# Reviewing a minibinder against a ParB/Sulfiredoxin domain-containing protein

A phenylalanine, set next to a proline in a loop, marks the binding site on this ParB/Sulfiredoxin domain-containing protein. The starting design, a 94-residue minibinder, lays two helices across that loop, a second loop between strands, and a neighboring helix. All structures and binding outcomes here are computed, and none has been measured.

Target: MANPSIQLLAVSYLEPNPFQPRNKIAEADILELADSIKQFGVLEPLVVANTPAGYQIIAGERRWRAAKIAGLSEVPVIIKKTSPREMLEIALIENVQRTNLSAIERAQAFQQLQRDFSFSVADIARRISKSSSYVSNTLKLLTLPDAIKDGLLGGSISEGHARAISGILDEPTMVAVYKRILKENASVRRAEELARHAKEESGDPKFRTSPGVYAIDNSKLKHWEKTLQRMLAAKSKLKLVRTDRQTKISITLKGDVDQTQKDLEKIMSIIESQTE

Starting binder: PSEKLLEELKKERQNFYIEMYELWVEYEPPEELLEKYRKVYKEFKKELDKLIEEFKKNPTEENYEKLKEKQRKVFKEYMEKLKEILEKWQKEKQ

Folding the sequences together gives this model.
Amino acid sequence: MANPSIQLLAVSYLEPNPFQPRNKIAEADILELADSIKQFGVLEPLVVANTPAGYQIIAGERRWRAAKIAGLSEVPVIIKKTSPREMLEIALIENVQRTNLSAIERAQAFQQLQRDFSFSVADIARRISKSSSYVSNTLKLLTLPDAIKDGLLGGSISEGHARAISGILDEPTMVAVYKRILKENASVRRAEELARHAKEESGDPKFRTSPGVYAIDNSKLKHWEKTLQRMLAAKSKLKLVRTDRQTKISITLKGDVDQTQKDLEKIMSIIESQTE
Amino acid sequence: PSEKLLEELKKERQNFYIEMYELWVEYEPPEELLEKYRKVYKEFKKELDKLIEEFKKNPTEENYEKLKEKQRKVFKEYMEKLKEILEKWQKEKQ
């Protein structure tokens, strides 16, 4: 049975994907592949899309480059059937992942996906393999005052800085914190502290001592942490956050996989012994 | 001529491709029209490659700005030719 989807196209008809994330492809790796292709040809077909700008490579760019070096005039391809809307979707998704995109430009690309394709935050997150929080926080950057957007675009602050202050509801307060971040050359962590303190000083009731966050006895937590450290070989950290809906306990075991695995099994064996 | 200048050229090229795809989505032409587009694109690509080769011979910031302007003019010309093809096809279908 023939493979009717595989056909030969001239190497010169293929175009690289203009949105592919910047990858450093070692020339030595391409030359080694070219030697193999000289001997055996291109065994796995490239995948291409038929577009107004030519046959754009979806998969197999290394094989294409190596085939050119090997002197092949044609390569086997599979032409993926794609609608115009599917091609635009693919282009926009890949564009958002490029390394030379500013945080604002990424936010604008997300907004376009929502507007033109009716994607939810979850839809975008799934397609780019990021959390919904990442997408929503990025979109929030579009609501920042122009001065702060300019600082982000110009590199005076990072995405992390902008996210830290984006939760400040009072615009004059947000701008004041932004100016202080610039003056101090503040780290992202420091920017988060400044934002939190500014919210408390502004008298915003939902950012004062929140009823959803409860104090924990630090001496008891420290005692539990020391006990855990005596029991385990790896260096351990104990963290506890309590709200009106849950108490979250986190145990961090520092060390290589073998040592931390032993400590993990110790903890779980103690827990398991209590079920009998 | 820095890696920064080359990245700016790449960004502008990426925006051009998005505009081209948006136009393609608007008109939804049949695959048979893609051959006409590819012929126009090949001529555009030749001209763009020539501009890039000229820049590489003398990669100053002044010549980068000239390349940037020339590239924009070539993109505009290509987009106009693309629109002309699409509008003609659309009229013939109606």

Mutations always refer to the binder. Each variant is built on, and compared with, the baseline, the best design up to that point.

## 1. Q14P and L48M

The predicted outcome of Q14P with L48M is a large loss of binding. Binder Gln14, in the first helix, rests against target Phe19 and Arg98 and hydrogen-bonds to Arg98 and the Pro18 backbone, while binder Leu48 has no lasting contact. The variant cannot be placed reliably. Proline, which donates no hydrogen bonds and disrupts helices, is the likelier cause, though neither mutation is isolated.

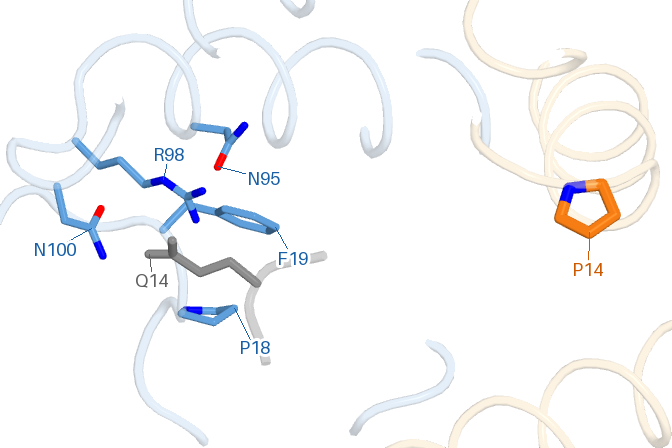
Q14P overlaid on the baseline pose near Pro18, Phe19 and Arg98, with the old side chain gray, the new one orange and target residues blue. Here and below, any dashes link polar atoms that lie close in one sampled model; some don't hold up in repeat predictions, and the text doesn't count them.

## 2. Y17F

The binder with Y17F is predicted to fall far short of the baseline. Binder Tyr17 lies against target Pro18, Phe19 and Ala53, and removing its hydroxyl leaves no dependable pose. That hydroxyl has no identified hydrogen bond to the target, so the contacts do not explain the drop.

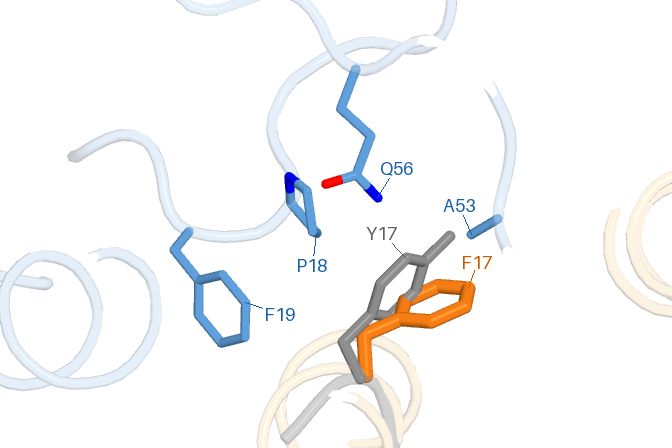
Y17F overlaid on the baseline pose beside target Pro18, Phe19 and Ala53.

## 3. L34F

For L34F, binding is expected to rise. This second-helix position touches target Asn50, Thr51 and Pro52 both before and after, and the broader ring may cover them more fully. Binder Tyr17 loses touch with target Ala53, and binder Lys42 with target Tyr13, but L34F joins the baseline.

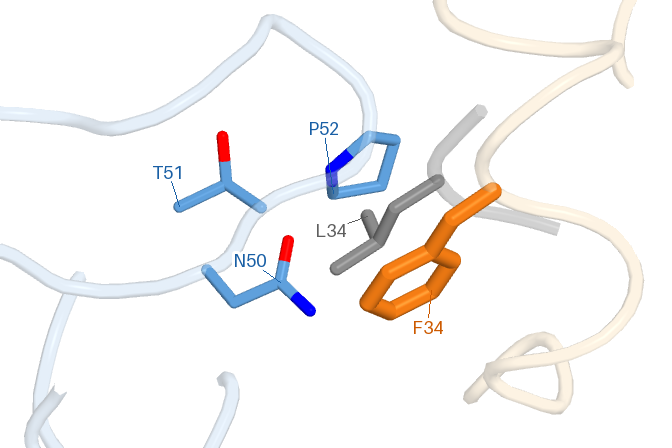
L34F with target Asn50, Thr51 and Pro52.

## 4. Y17F and Y41K

Y17F with Y41K is predicted to make a tighter binder. Binder Tyr41 only leans on target Glu15 and Ala53, whereas lysine forms a salt bridge with Glu15 and a hydrogen bond to the Ala53 backbone. Binder Phe17 keeps target Pro18 and Phe19 and regains Ala53, although hydrogen bonds to target Asn100 and Gln56 disappear elsewhere.

The charge pair is an appealing explanation, but it is not tested separately. Y17F fared badly in variant 2, so its effect appears to depend on context. Both mutations carry forward.

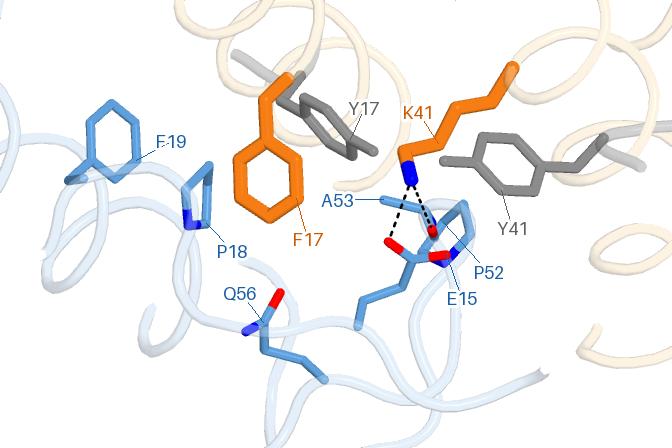
Y17F and Y41K with target Glu15, Pro18, Phe19 and Ala53.

## 5. K10Q

With K10Q, the binder is predicted to hold the target more loosely. Binder Lys10 has no persistent partner on the target, while glutamine gains a hydrogen bond to the target's Pro18 backbone. The contacts leave the decline unexplained: an added hydrogen bond does not guarantee a better design.

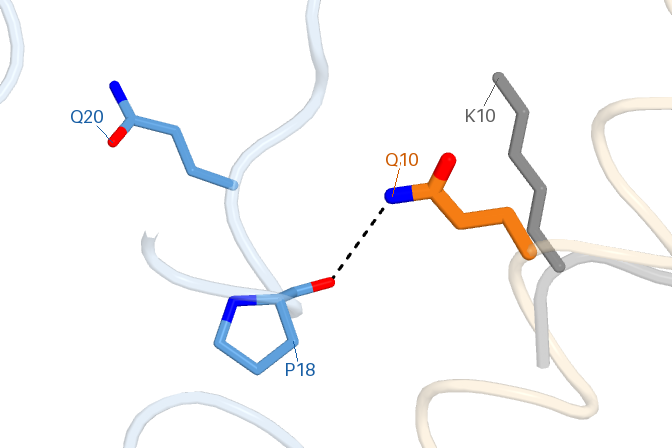
K10Q near target Pro18 and Gln20.

## 6. I18M and Y21F

I18M with Y21F appears, in the prediction, to impair binding severely. Binder Ile18 meets target Phe19, Ala91 and Leu92, and binder Tyr21 meets target Thr51, Met87, Leu88 and Ala91. Both replacements are hydrophobic, yet no reliable pose emerges. This patch may be sensitive to shape, though either mutation could be responsible.

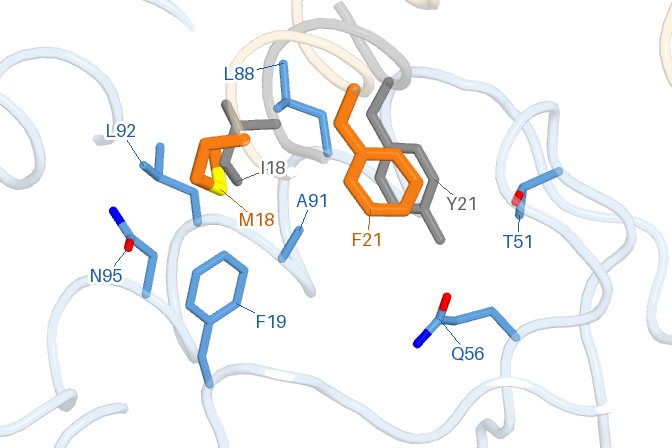
I18M and Y21F among target Phe19, Thr51, Leu88, Ala91 and Leu92.

## 7. V25I and E31V

The computed outcome of V25I with E31V is a steep loss of binding. Binder Val25 sits against target Pro84, Arg85 and Leu88, and binder Glu31 hydrogen-bonds to target Asn50. The variant's placement is uncertain. Isoleucine may crowd the target helix, and valine cannot keep the hydrogen bond.

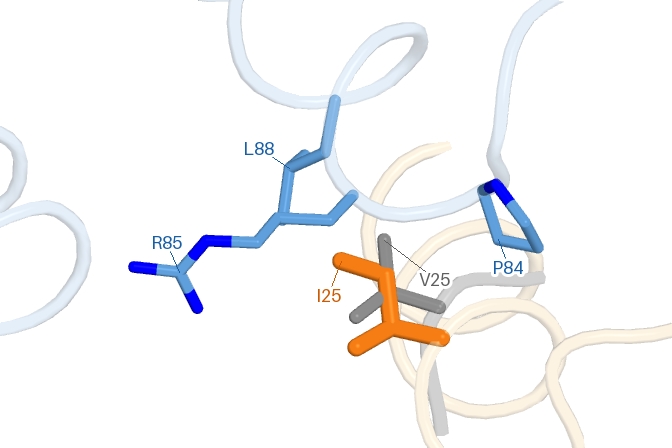
V25I beside target Pro84, Arg85 and Leu88.

## 8. E22K

The binder with E22K is expected to underperform the baseline badly. Binder Glu22 touches target Leu88 and hydrogen-bonds to Gln112, but lies near the like-charged Asp116. Lysine keeps only the Leu88 contact and forms no salt bridge, while binder Tyr21 loses target Thr51. The hydrogen bond may be worth more than relief from the repulsion.

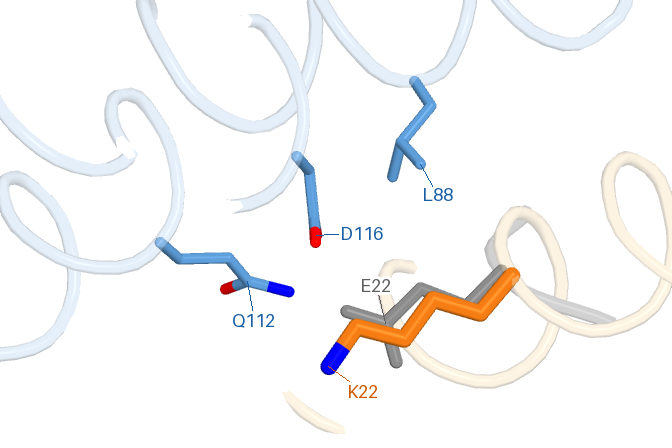
E22K with target Leu88, Gln112 and Asp116.

## 9. Q14A and W24L

For Q14A with W24L, binding is expected to fall sharply. Binder Trp24 spans target Thr51, Pro52, Pro84 and Met87, and binder Gln14 bonds to target Pro18 and Arg98. The variant adopts a different pose, with Leu24 making no stable contact and Ala14 touching target Leu182. Shrinking both side chains probably removes too much of what locates the binder.

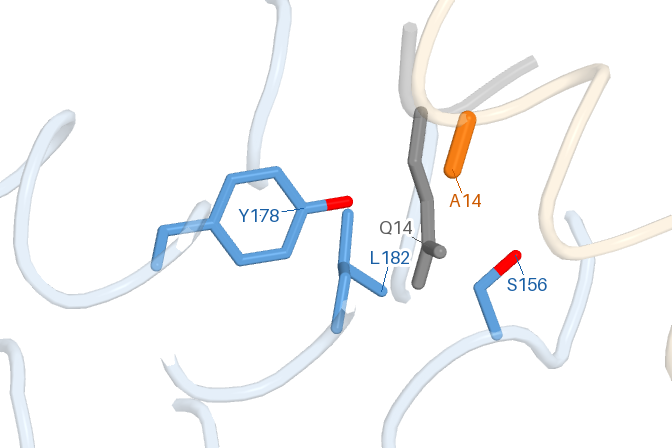
Q14A, with the two designs superimposed, near target Ser156, Tyr178 and Leu182.

## 10. Q14A

Q14A alone likely makes a looser binder, by prediction. Alanine still touches target Phe19 but gives up the hydrogen bonds to Pro18 and Arg98, a plausible reason for the decline. The loss is milder than in variant 9, suggesting that W24L adds to the damage there.

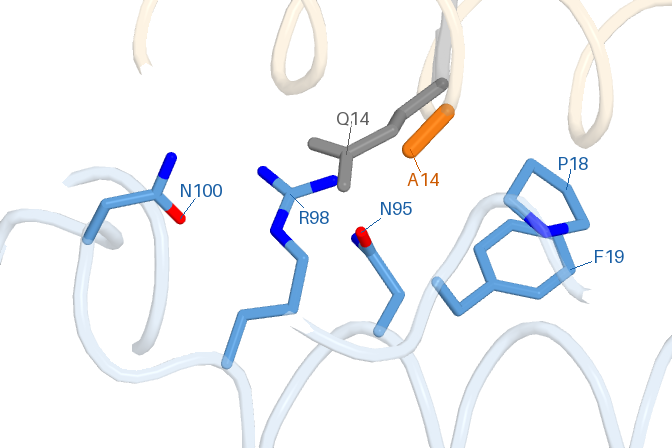
Q14A with target Pro18, Phe19 and Arg98.

## 11. R38K

With R38K, the modeled binder grips the target less tightly. Like binder Arg38, lysine hydrogen-bonds to target Asn50 and lies along Gly54 and Tyr55. It misses the bond to the Thr51 backbone, and binder Phe17 loses target Ala53. Arginine's branched tip probably serves two acceptors more easily than lysine's single amine.

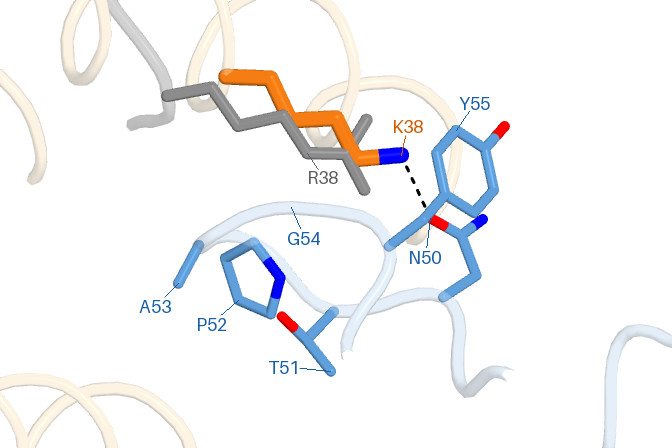
R38K with target Asn50, Thr51, Gly54 and Tyr55.

## 12. Q14D, W24F and E31D

Q14D, W24F and E31D together appear to weaken modeled binding greatly, and no trustworthy pose results. All three side chains shrink. Asp14 cannot donate glutamine's hydrogen bond to the target's Pro18 backbone, Phe24 offers less surface to target Pro52 and Pro84, and Asp31 may fall short of target Asn50. Their effects cannot be separated.

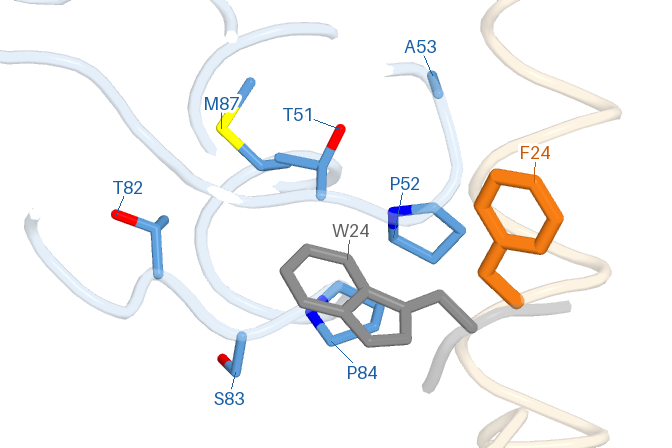
W24F among target Thr51, Pro52, Pro84 and Met87.

## 13. E28R and E31D

The predicted outcome of E28R with E31D is much weaker binding. Binder Glu28, in the loop between the helices, makes no consistent target contact, and the variant has no clear pose. Every variant altering binder Glu31 does poorly, which hints that its bond to target Asn50 matters, but each carries other mutations too.

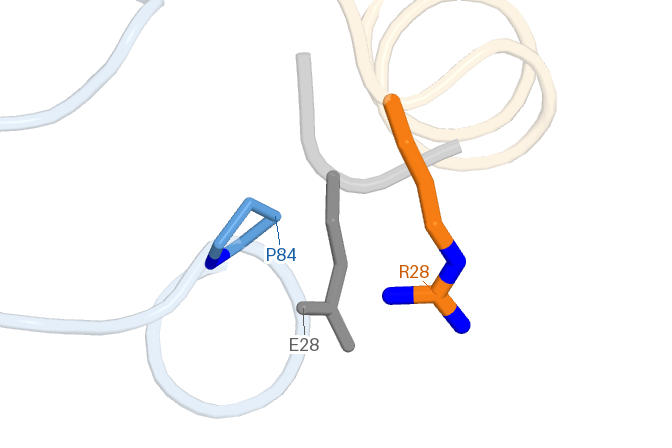
E28R near target Pro84.

## 14. I18W, M20D and Y37V

The binder with I18W, M20D and Y37V is predicted to trail the baseline by a wide margin, with its position unresolved. Tryptophan may be too bulky for binder Ile18's place against target Phe19, Ala91 and Leu92. Aspartate puts a charge where binder Met20 touches target Ala53, and valine shortens binder Tyr37's reach toward target Pro52. Any of these could contribute.

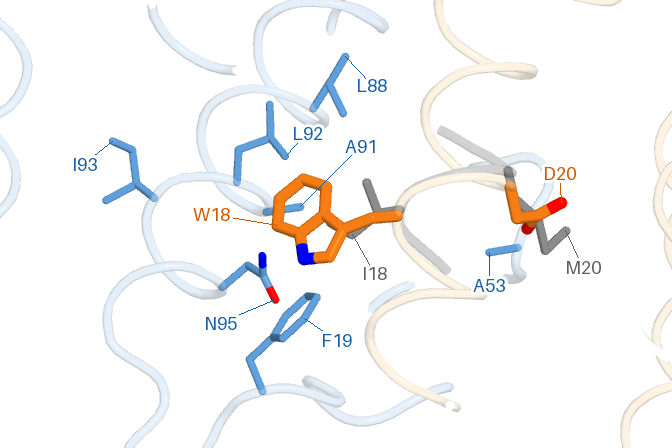
I18W and M20D overlaid on the baseline pose near target Phe19, Ala53, Ala91 and Leu92.

## 15. F34T

For F34T, binding is expected to drop steeply. Threonine replaces the ring covering target Asn50, Thr51 and Pro52, and no convincing pose remains. Phenylalanine outperforms both leucine and threonine here, which suggests that this loop favors a large hydrophobic partner.

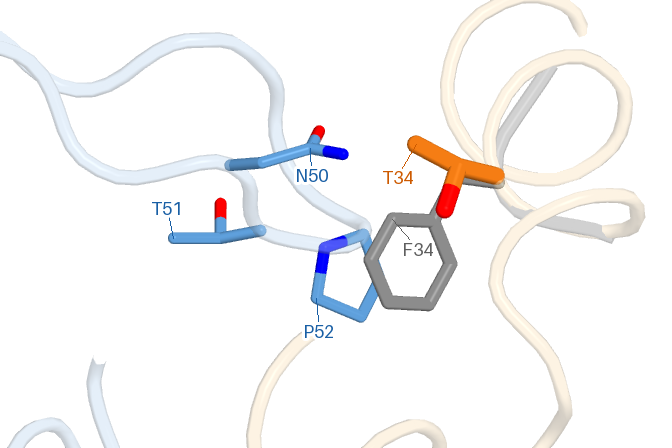
F34T overlaid on the baseline pose at target Asn50, Thr51 and Pro52.

## 16. K10Q, R13E and Y37Q

K10Q, R13E and Y37Q together are predicted to tighten binding. Binder Gln10 only grazes target Asn100, position 13 has no regular contact before or after, and Gln37 keeps tyrosine's contact with target Pro52. Elsewhere, binder Ile18 gains target Asn95, binder Met20 gains target Pro52, and binder Glu22 is no longer close to target Asp116.

The binder may simply seat better. No single mutation earns the credit, and K10Q alone was unfavorable. All three enter the baseline.

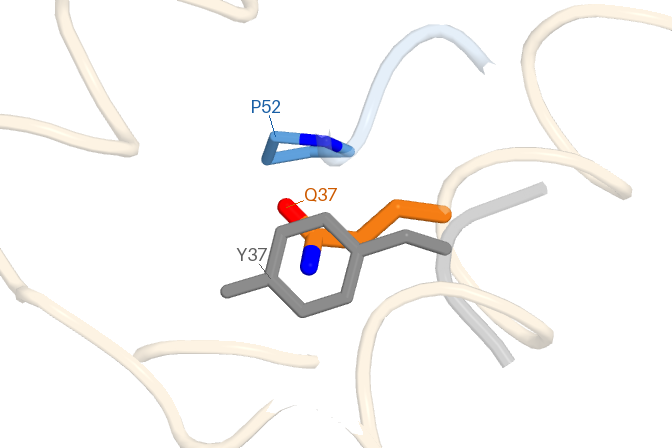
Y37Q beside target Pro52.

## 17. Q10M, F17L and F34L

With Q10M, F17L and F34L, the binder is predicted to bind far more loosely, and its pose is uncertain. Binder Gln10 has little contact to lose, but Phe17 covers target Pro18, Phe19 and Ala53, and Phe34 covers target Asn50 through Pro52. Losing both rings is a plausible cause, and agrees with the earlier gain from L34F.

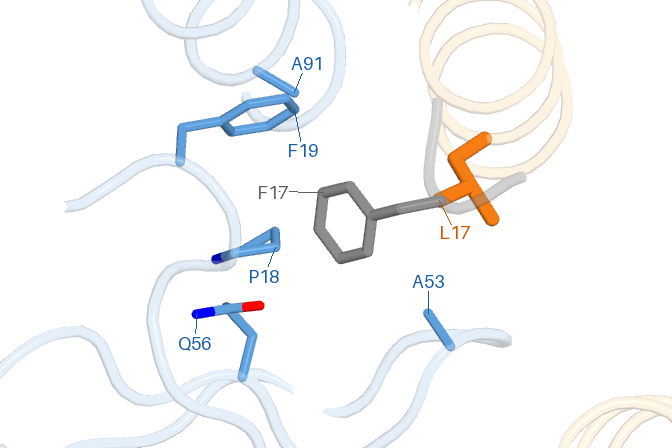
F17L overlaid on the baseline pose near target Pro18, Phe19 and Ala53.

## What this target wants

The best design is variant 16, carrying K10Q, R13E, Y17F, L34F, Y37Q and Y41K. It is predicted to bind far better than the start, with a confidently modeled interface.

Final binder: PSEKLLEELQKEEQNFFIEMYELWVEYEPPEELFEKQRKVKKEFKKELDKLIEEFKKNPTEENYEKLKEKQRKVFKEYMEKLKEILEKWQKEKQ

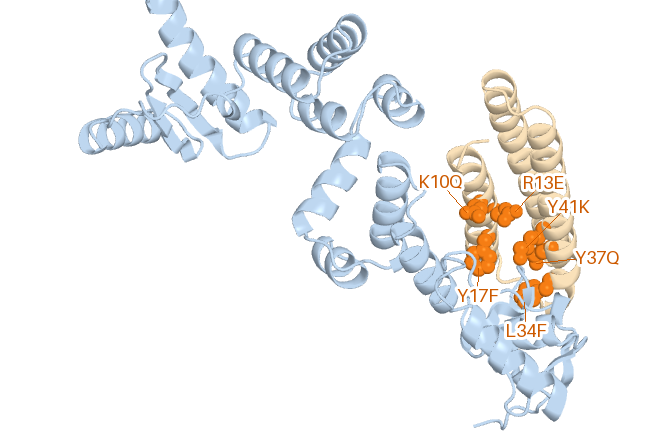
The final complex, with the target pale blue, the binder pale orange and side chains that differ from the start as orange spheres.

The predictions favor a hydrophobic center. On the binder, that means Phe34 over target Asn50 to Pro52, an aromatic ring at position 17 against target Pro18 and Phe19, and Trp24 bridging target Pro52 and Pro84. Binder Ile18, Tyr21 and Val25 line the target helix from Pro84 to Leu92. Evidence is most direct at position 34, while support for keeping 18, 21, 24 and 25 comes from combined mutations.

Around that center, the predictions favor polar side chains with the reach to meet specific partners. Single mutations support binder Gln14 for target Pro18 and Arg98, Glu22 for target Gln112, and Arg38 for target Asn50 and Thr51. Binder Lys41 with target Glu15, and Glu31 with target Asn50, are less firmly supported.

The predictions argue against shrinking the aromatic residues at 17, 24 and 34, trimming Gln14, or reversing the charge at 22. Even conservative swaps such as R38K can be costly, and Y17F and K10Q show that a mutation unfavorable alone can still belong to a better combination.